The target is threonylcarbamoyl-AMP synthase from Stenotrophomonas maltophilia.

Target sequence: MKELTLDSAVATLRAGGVIAYPTEAVWGLGCDPSHEAAVHMVLRLKQRPIEKGMILVAADLAQLEGWVRLQALPDARQRAVLASWPGANTWILPAGPRAQPWVTGEHSGIAVRISAHPLVAELCRAWGGPLVSTSANLAGEPPARRREELDPRLLRLLDGILDGETGGLAQPTPIRDALSGNVLRS

Starting minibinder: SAENIRFFAVIFKLGGEERERLLKKLLEIIAVNAELERRNAAEGKTRKQAIREYDDDNEYLRYDRQQ

Predicted complex (target, then binder):
Amino acid sequence: MKELTLDSAVATLRAGGVIAYPTEAVWGLGCDPSHEAAVHMVLRLKQRPIEKGMILVAADLAQLEGWVRLQALPDARQRAVLASWPGANTWILPAGPRAQPWVTGEHSGIAVRISAHPLVAELCRAWGGPLVSTSANLAGEPPARRREELDPRLLRLLDGILDGETGGLAQPTPIRDALSGNVLRS
Amino acid sequence: SAENIRFFAVIFKLGGEERERLLKKLLEIIAVNAELERRNAAEGKTRKQAIREYDDDNEYLRYDRQQ
Repeated sequence: MKELTLDSAVATLRAGGVIAYPTEAVWGLGCDPSHEAAVHMVLRLKQRPIEKGMILVAADLAQLEGWVRLQALPDARQRAVLASWPGANTWILPAGPRAQPWVTGEHSGIAVRISAHPLVAELCRAWGGPLVSTSANLAGEPPARRREELDPRLLRLLDGILDGETGGLAQPTPIRDALSGNVLRS
Repeated sequence: SAENIRFFAVIFKLGGEERERLLKKLLEIIAVNAELERRNAAEGKTRKQAIREYDDDNEYLRYDRQQ
């Protein structure tokens, strides 16, 4: 398991690697959402069926271009989504043409957030686009809030770790469906 | 499993060194996951299901039709 800088994290992501990094509530796993093999690796680490879809995190709205169809929403919903960001709010938005089946799963929408967490935003800016984001734990194991809680078996399987502090959020980010308005996780 | 088979198919579209690296890693993941499944079975599926139900970002489960 390799300790990463921002530069080496970008290089690792570009090569299709899977990394651990801190997020708002818990440590996360990340990879290039365009890299089919990398996303499949995350799915296998989590024992997650591809049909379930993945969450993407980004530093700003521009990074979501092509991934979401924000303009497909009623104006009031567009405003609500944008008003919540940057922030600890995940929205399911209509999927755009960049969103491949290994990210959308069997859904027409895609779960995304624009993170206010400084390290997440810095990583996404250095990377130049959105990243897959899911908790850094093996299936059926609790998520890690501190680095020492990361499972050594998981760490041996990763391509690196970008060290930092989680953001102190007590629970994972809320998830809401922007088209229907349904709250999936509060 | 079908999920492992899908990943094998993705891996075999790649070049030799990258294919070999990813294949080795997938086999290691399968071994770790098999150990976790054996432990969870010994402790009952309720613990595994409950952890999965709010394990990170599994909210897409609510998008399944008629579930």

All structures and binding changes come from a model's prediction of each variant's interface, not from measurement.

## Design 1: E59M

E59M leaves predicted affinity about the same, and the starting design remains the incumbent. In the binder's C-terminal loop, Glu59 lies against target Ile175, while methionine also reaches Gly53, Met54, Ile55 and Ala111. The pose shifts, however, and binder Tyr60 loses its hydrogen bond to the target's Ala111 backbone, perhaps offsetting the added packing.

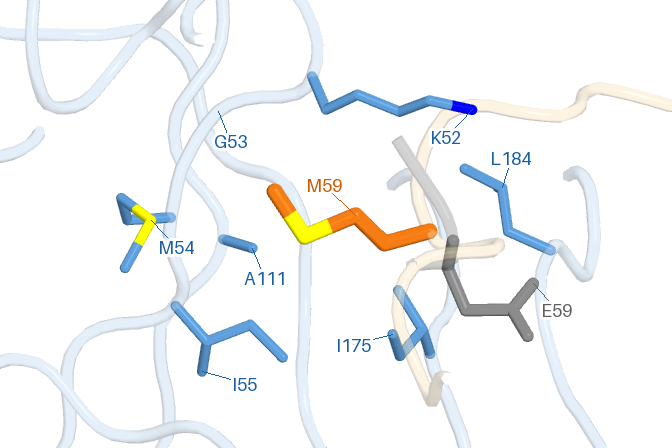
E59M, with the old side chain gray, the new one orange, and target residues including Met54, Ile55 and Ile175 blue. These views use one predicted model apiece and draw its polar contacts as dashes; the text goes by what most predictions agree on, which may be fewer bonds.

## Design 2: L36I

With L36I, in helix 2, the prediction hardly moves, and leucine stays. Leu36 meets target Leu138 and Glu141, whereas isoleucine keeps only Leu138. Either isomer seems adequate for that hydrophobic contact.

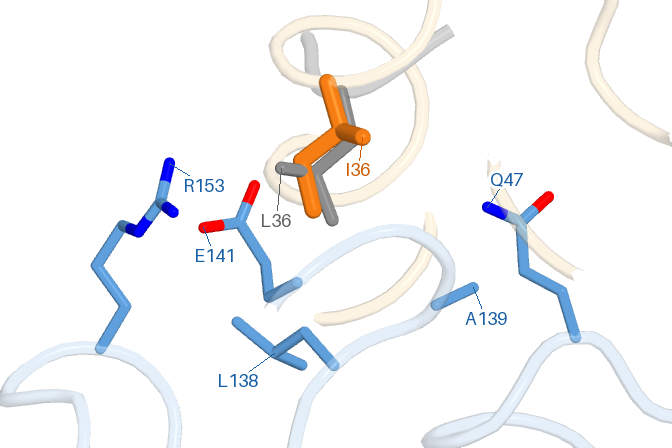
L36I beside target Leu138 and Glu141.

## Design 3: N4W

N4W, in helix 1, is expected to reduce affinity and is dropped. Both side chains merely graze target Arg44, so local contacts do not explain the result. An accompanying shift in pose, in which binder Arg6 trades its salt bridge to target Glu51 for one to Glu36, may contribute.

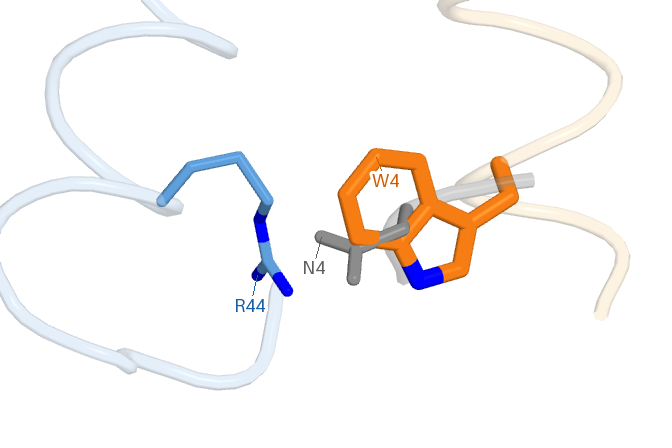
N4W near target Arg44.

## Design 4: R6A, F7H, Y60F

Together, R6A, F7H and Y60F come out level with the incumbent in the prediction and are not kept. In helix 1, Ala6 forfeits the salt bridge to target Glu51, and His7 exchanges some of phenylalanine's packing for a hydrogen bond to target His40. In the loop, Phe60 lacks tyrosine's bond to the target's Ala111 backbone but reaches Ile55 and Ile175. Gains and losses may cancel.

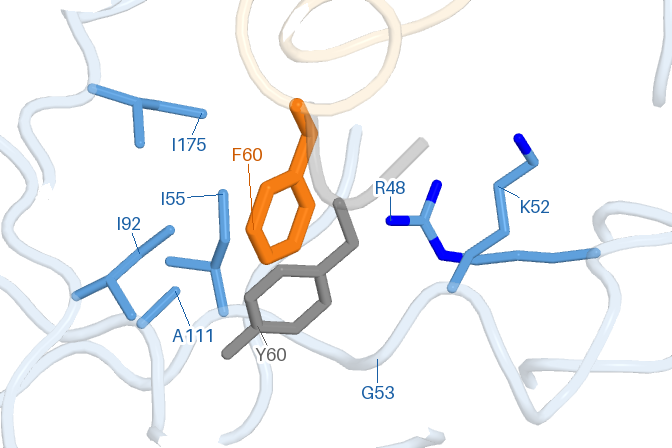
Y60F among target Ile55, Ile92, Ala111 and Ile175.

## Design 5: L22Y

The modelled interface improves slightly with L22Y, and this design becomes the incumbent. Leu22, in helix 2, only brushes target Ala37 and Met41. Tyrosine rests against both, adds target His35, and hydrogen-bonds to the Gly16 backbone. Its longer, hydroxyl-tipped side chain probably spans a gap that leucine leaves open.

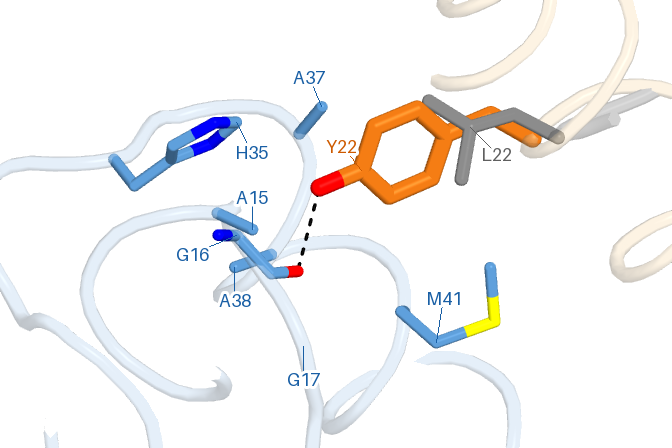
L22Y with target Gly16, His35, Ala37 and Met41.

## Design 6: E35A

E35A is neither favored nor disfavored by the calculation, so the incumbent stands. Glu35, in helix 2, makes only glancing contact with target Arg153, and alanine has no stable partner. The acid appears dispensable.

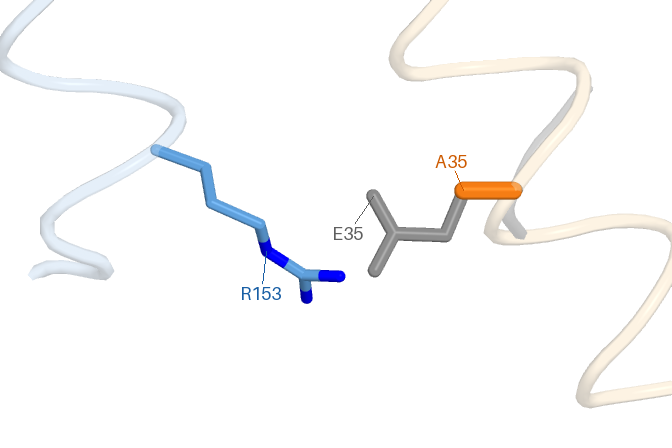
E35A near target Arg153.

## Design 7: E59W

Predicted affinity is slightly higher with E59W, which joins L22Y in the incumbent. Binder Glu59 has no persistent contact beforehand. With the pose shifted, tryptophan lies against target Ile55, Ala111, Ile175, Leu184 and Arg185. A broad ring plausibly suits this largely nonpolar patch better than a carboxylate. Methionine brings no gain in the starting background, so shape may matter as well as hydrophobicity.

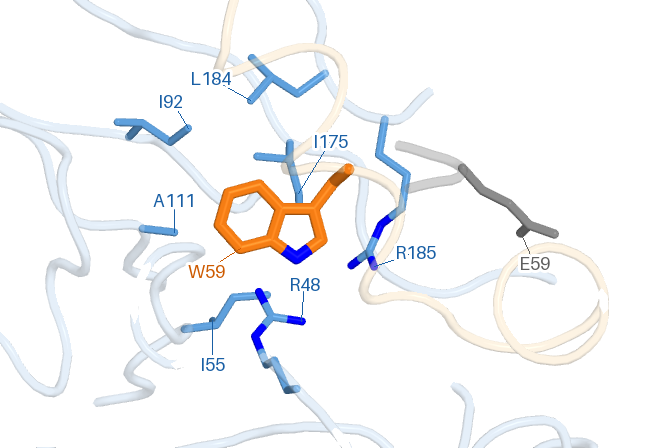
E59W, with the old binder laid onto the new pose, among target Ile55, Ile175, Leu184 and Arg185.

## Design 8: F7S, Y22S, D56Q

Combining F7S, Y22S and D56Q has little effect on expected affinity, and none is retained. Binder Ser7 gives up packing with target Ala37 and Met41 but hydrogen-bonds to His40 and Arg44. Binder Ser22 loses nearly all of tyrosine's contacts, while Gln56 preserves those of aspartate in the loop. The new polar bonds may compensate, and Tyr22 is evidently not essential in this combination.

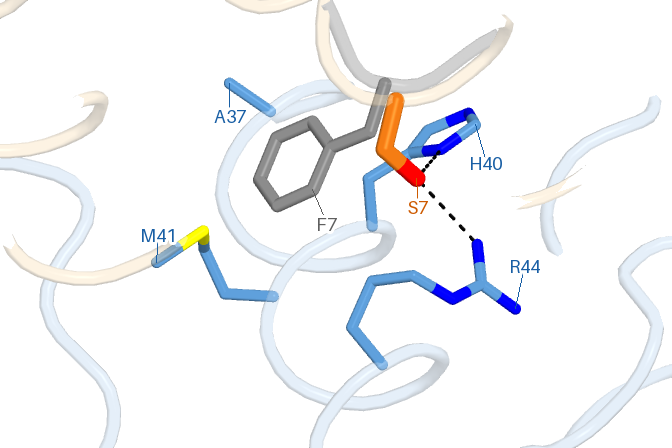
F7S with target Ala37, His40, Met41 and Arg44.

## Design 9: E28Y

E28Y roughly ties with the incumbent in the prediction and is set aside. Glu28, in helix 2, touches target Leu157, and tyrosine extends to Arg156. Meanwhile binder Tyr22 loses contact with target Met41, so packing may be redistributed more than increased.

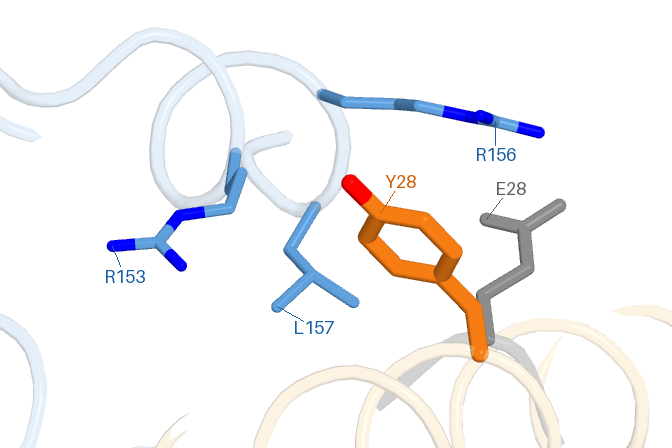
E28Y beside target Arg156 and Leu157.

## Design 10: N33E

N33E is disfavored by the calculation, and asparagine stays. From helix 2, Asn33 hydrogen-bonds to target Gln47 and the Arg44 backbone. Glutamate keeps the first bond but replaces the second with a salt bridge to Arg44, while binder Glu3 loses its own bridge to that residue. The likely cost is giving up an amide donor for an ion pair that merely replaces another.

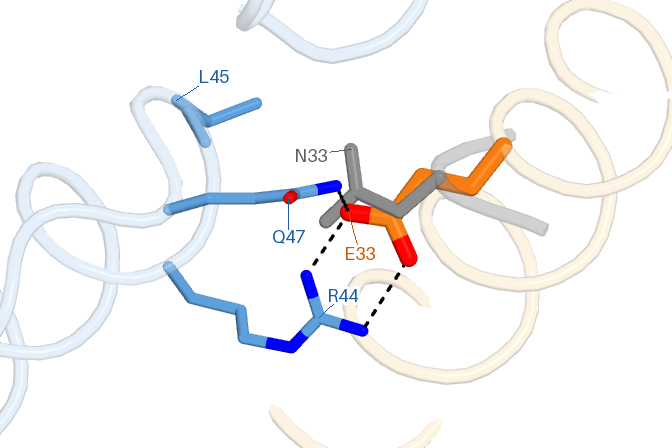
N33E with target Arg44, Leu45 and Gln47.

## Design 11: F7H, I51R, D56E

The design carrying F7H, I51R and D56E comes out slightly behind in the prediction and is discarded. Binder His7 again bonds to target His40 at the expense of packing. In helix 3, Ile51 rests on target Ala139, whereas arginine meets Gly140. Binder Glu56 keeps aspartate's contacts. Lost nonpolar packing may be responsible, but no single substitution can be blamed.

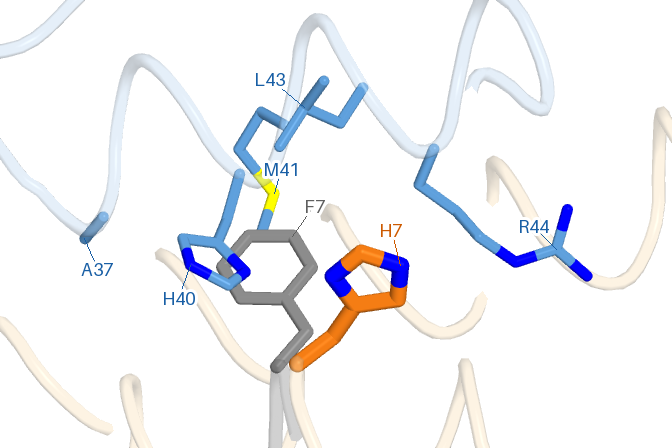
F7H beside target His40 and Arg44.

## Design 12: N33L

With N33L the modelled interface deteriorates slightly, leaving the incumbent in place. Leucine lies against target Gln47 and Leu138, but its side chain can form neither of asparagine's hydrogen bonds. Both replacements at position 33 lose the bond to the target's Arg44 backbone, which suggests that this bond matters.

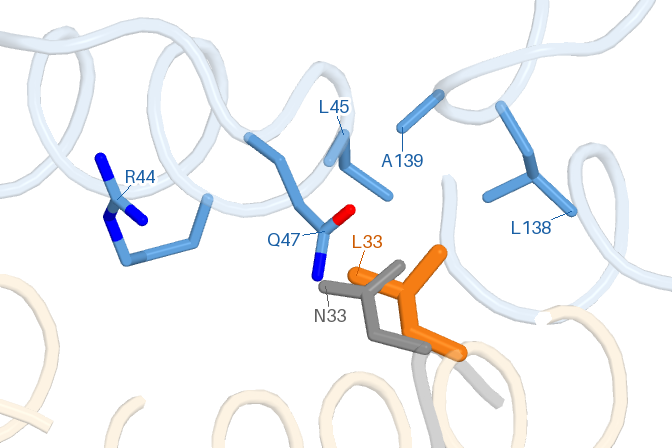
N33L with target Arg44, Gln47 and Leu138.

## Design 13: E35Y, R47H, Y63R

Predicted affinity is essentially unchanged by E35Y, R47H and Y63R, which are not carried forward. Binder Tyr35 loses the salt bridge that Glu35 makes to target Arg153 in this incumbent. In helix 3, His47 adds a hydrogen bond to the existing contact with target Gln47. In the loop, Arg63 abandons tyrosine's packing against target Ile92, His107 and Leu184. The contacts do not readily explain why these losses are tolerated.

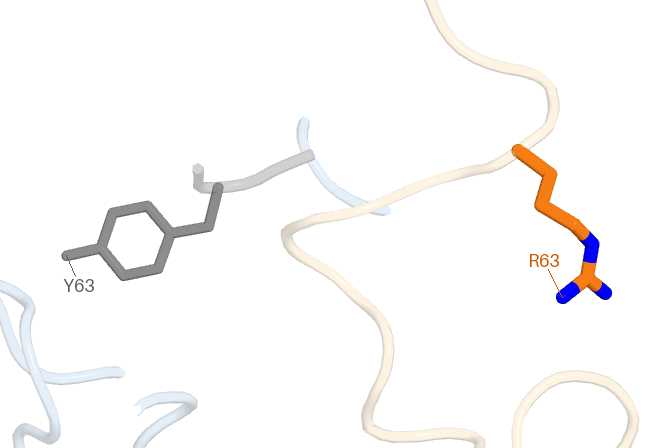
Y63R, with the old binder laid onto the new pose and no target residue close enough to draw.

## Design 14: D56Q

Alone, D56Q is about neutral in the calculation, and aspartate remains. Both loop residues touch target Pro172 and hydrogen-bond to Arg185 through the binder's backbone, which may explain why the side chain matters little.

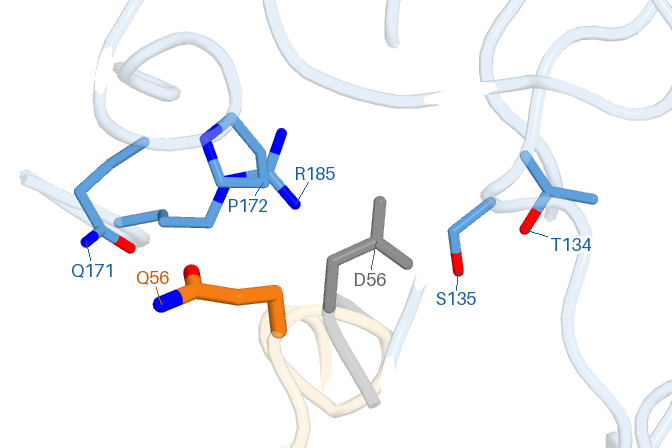
D56Q near target Pro172 and Arg185.

## Design 15: F7H, R47M, Y54K

The combination of F7H, R47M and Y54K is expected to enhance affinity, and all three enter the incumbent. Binder His7 bonds to target His40 and lies against Arg44 and Ile50. It no longer touches target Met41, which binder Ile11 and Leu26 now cover. In helix 3, position 47 moves from target Gln47 to Ala139, a reasonable partner for methionine, while Lys54 only skims the target's Gly140 to Pro142 stretch where tyrosine sat. F7H also appears in a neutral and a slightly disfavored design, so the credit belongs to the set.

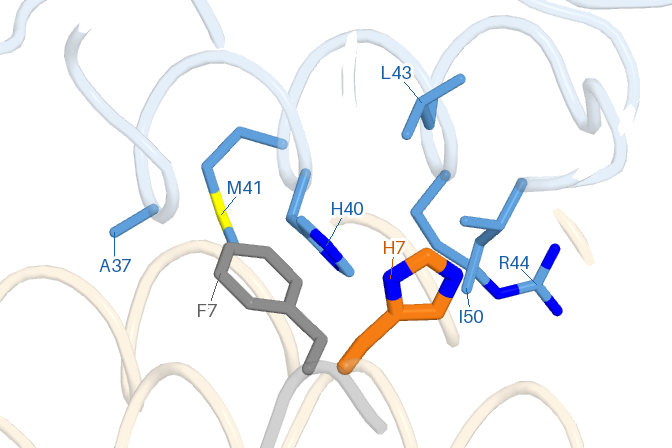
F7H among target His40, Met41, Arg44 and Ile50.

## What the predictions favor

Design 15 is the best overall, carrying F7H, L22Y, R47M, Y54K and E59W. It comes out far ahead of the start in the prediction, and its interface is modelled with confidence.

Final sequence: SAENIRHFAVIFKLGGEERERYLKKLLEIIAVNAELERRNAAEGKTMKQAIREKDDDNWYLRYDRQQ

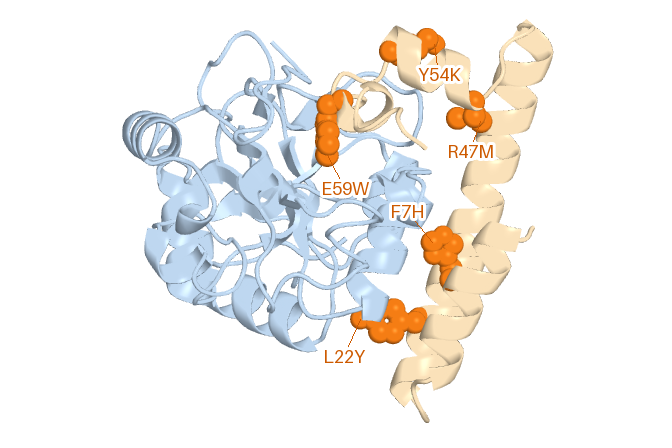
The final complex, with the target pale blue, the binder pale orange, and side chains that differ from the start as orange spheres.

The modelled interface rests on two helices and a loop. Binder helices 1 and 2 cover the target helix bearing Ala37, Met41 and Arg44 with nonpolar Val10, Ile11, Leu26 and Ile29. Alongside, binder Lys13 and Lys25 form salt bridges to target Glu36 and Asp159. None of these binder positions is varied, so their roles rest on contacts alone.

Single substitutions give firmer guidance. The predictions favor an amide at binder position 33 that can bond to the target's backbone and, more modestly, tyrosine at 22 and a large aromatic at 59, facing target Ile55 and Ile175. Histidine at 7, methionine at 47 and lysine at 54 are favored as a group. Positions 28, 35, 36 and 56 tolerate the replacements tried without benefit. The predictions argue against tryptophan's bulk at position 4, and against exchanging the amide at 33 for an acid or a purely hydrophobic side chain.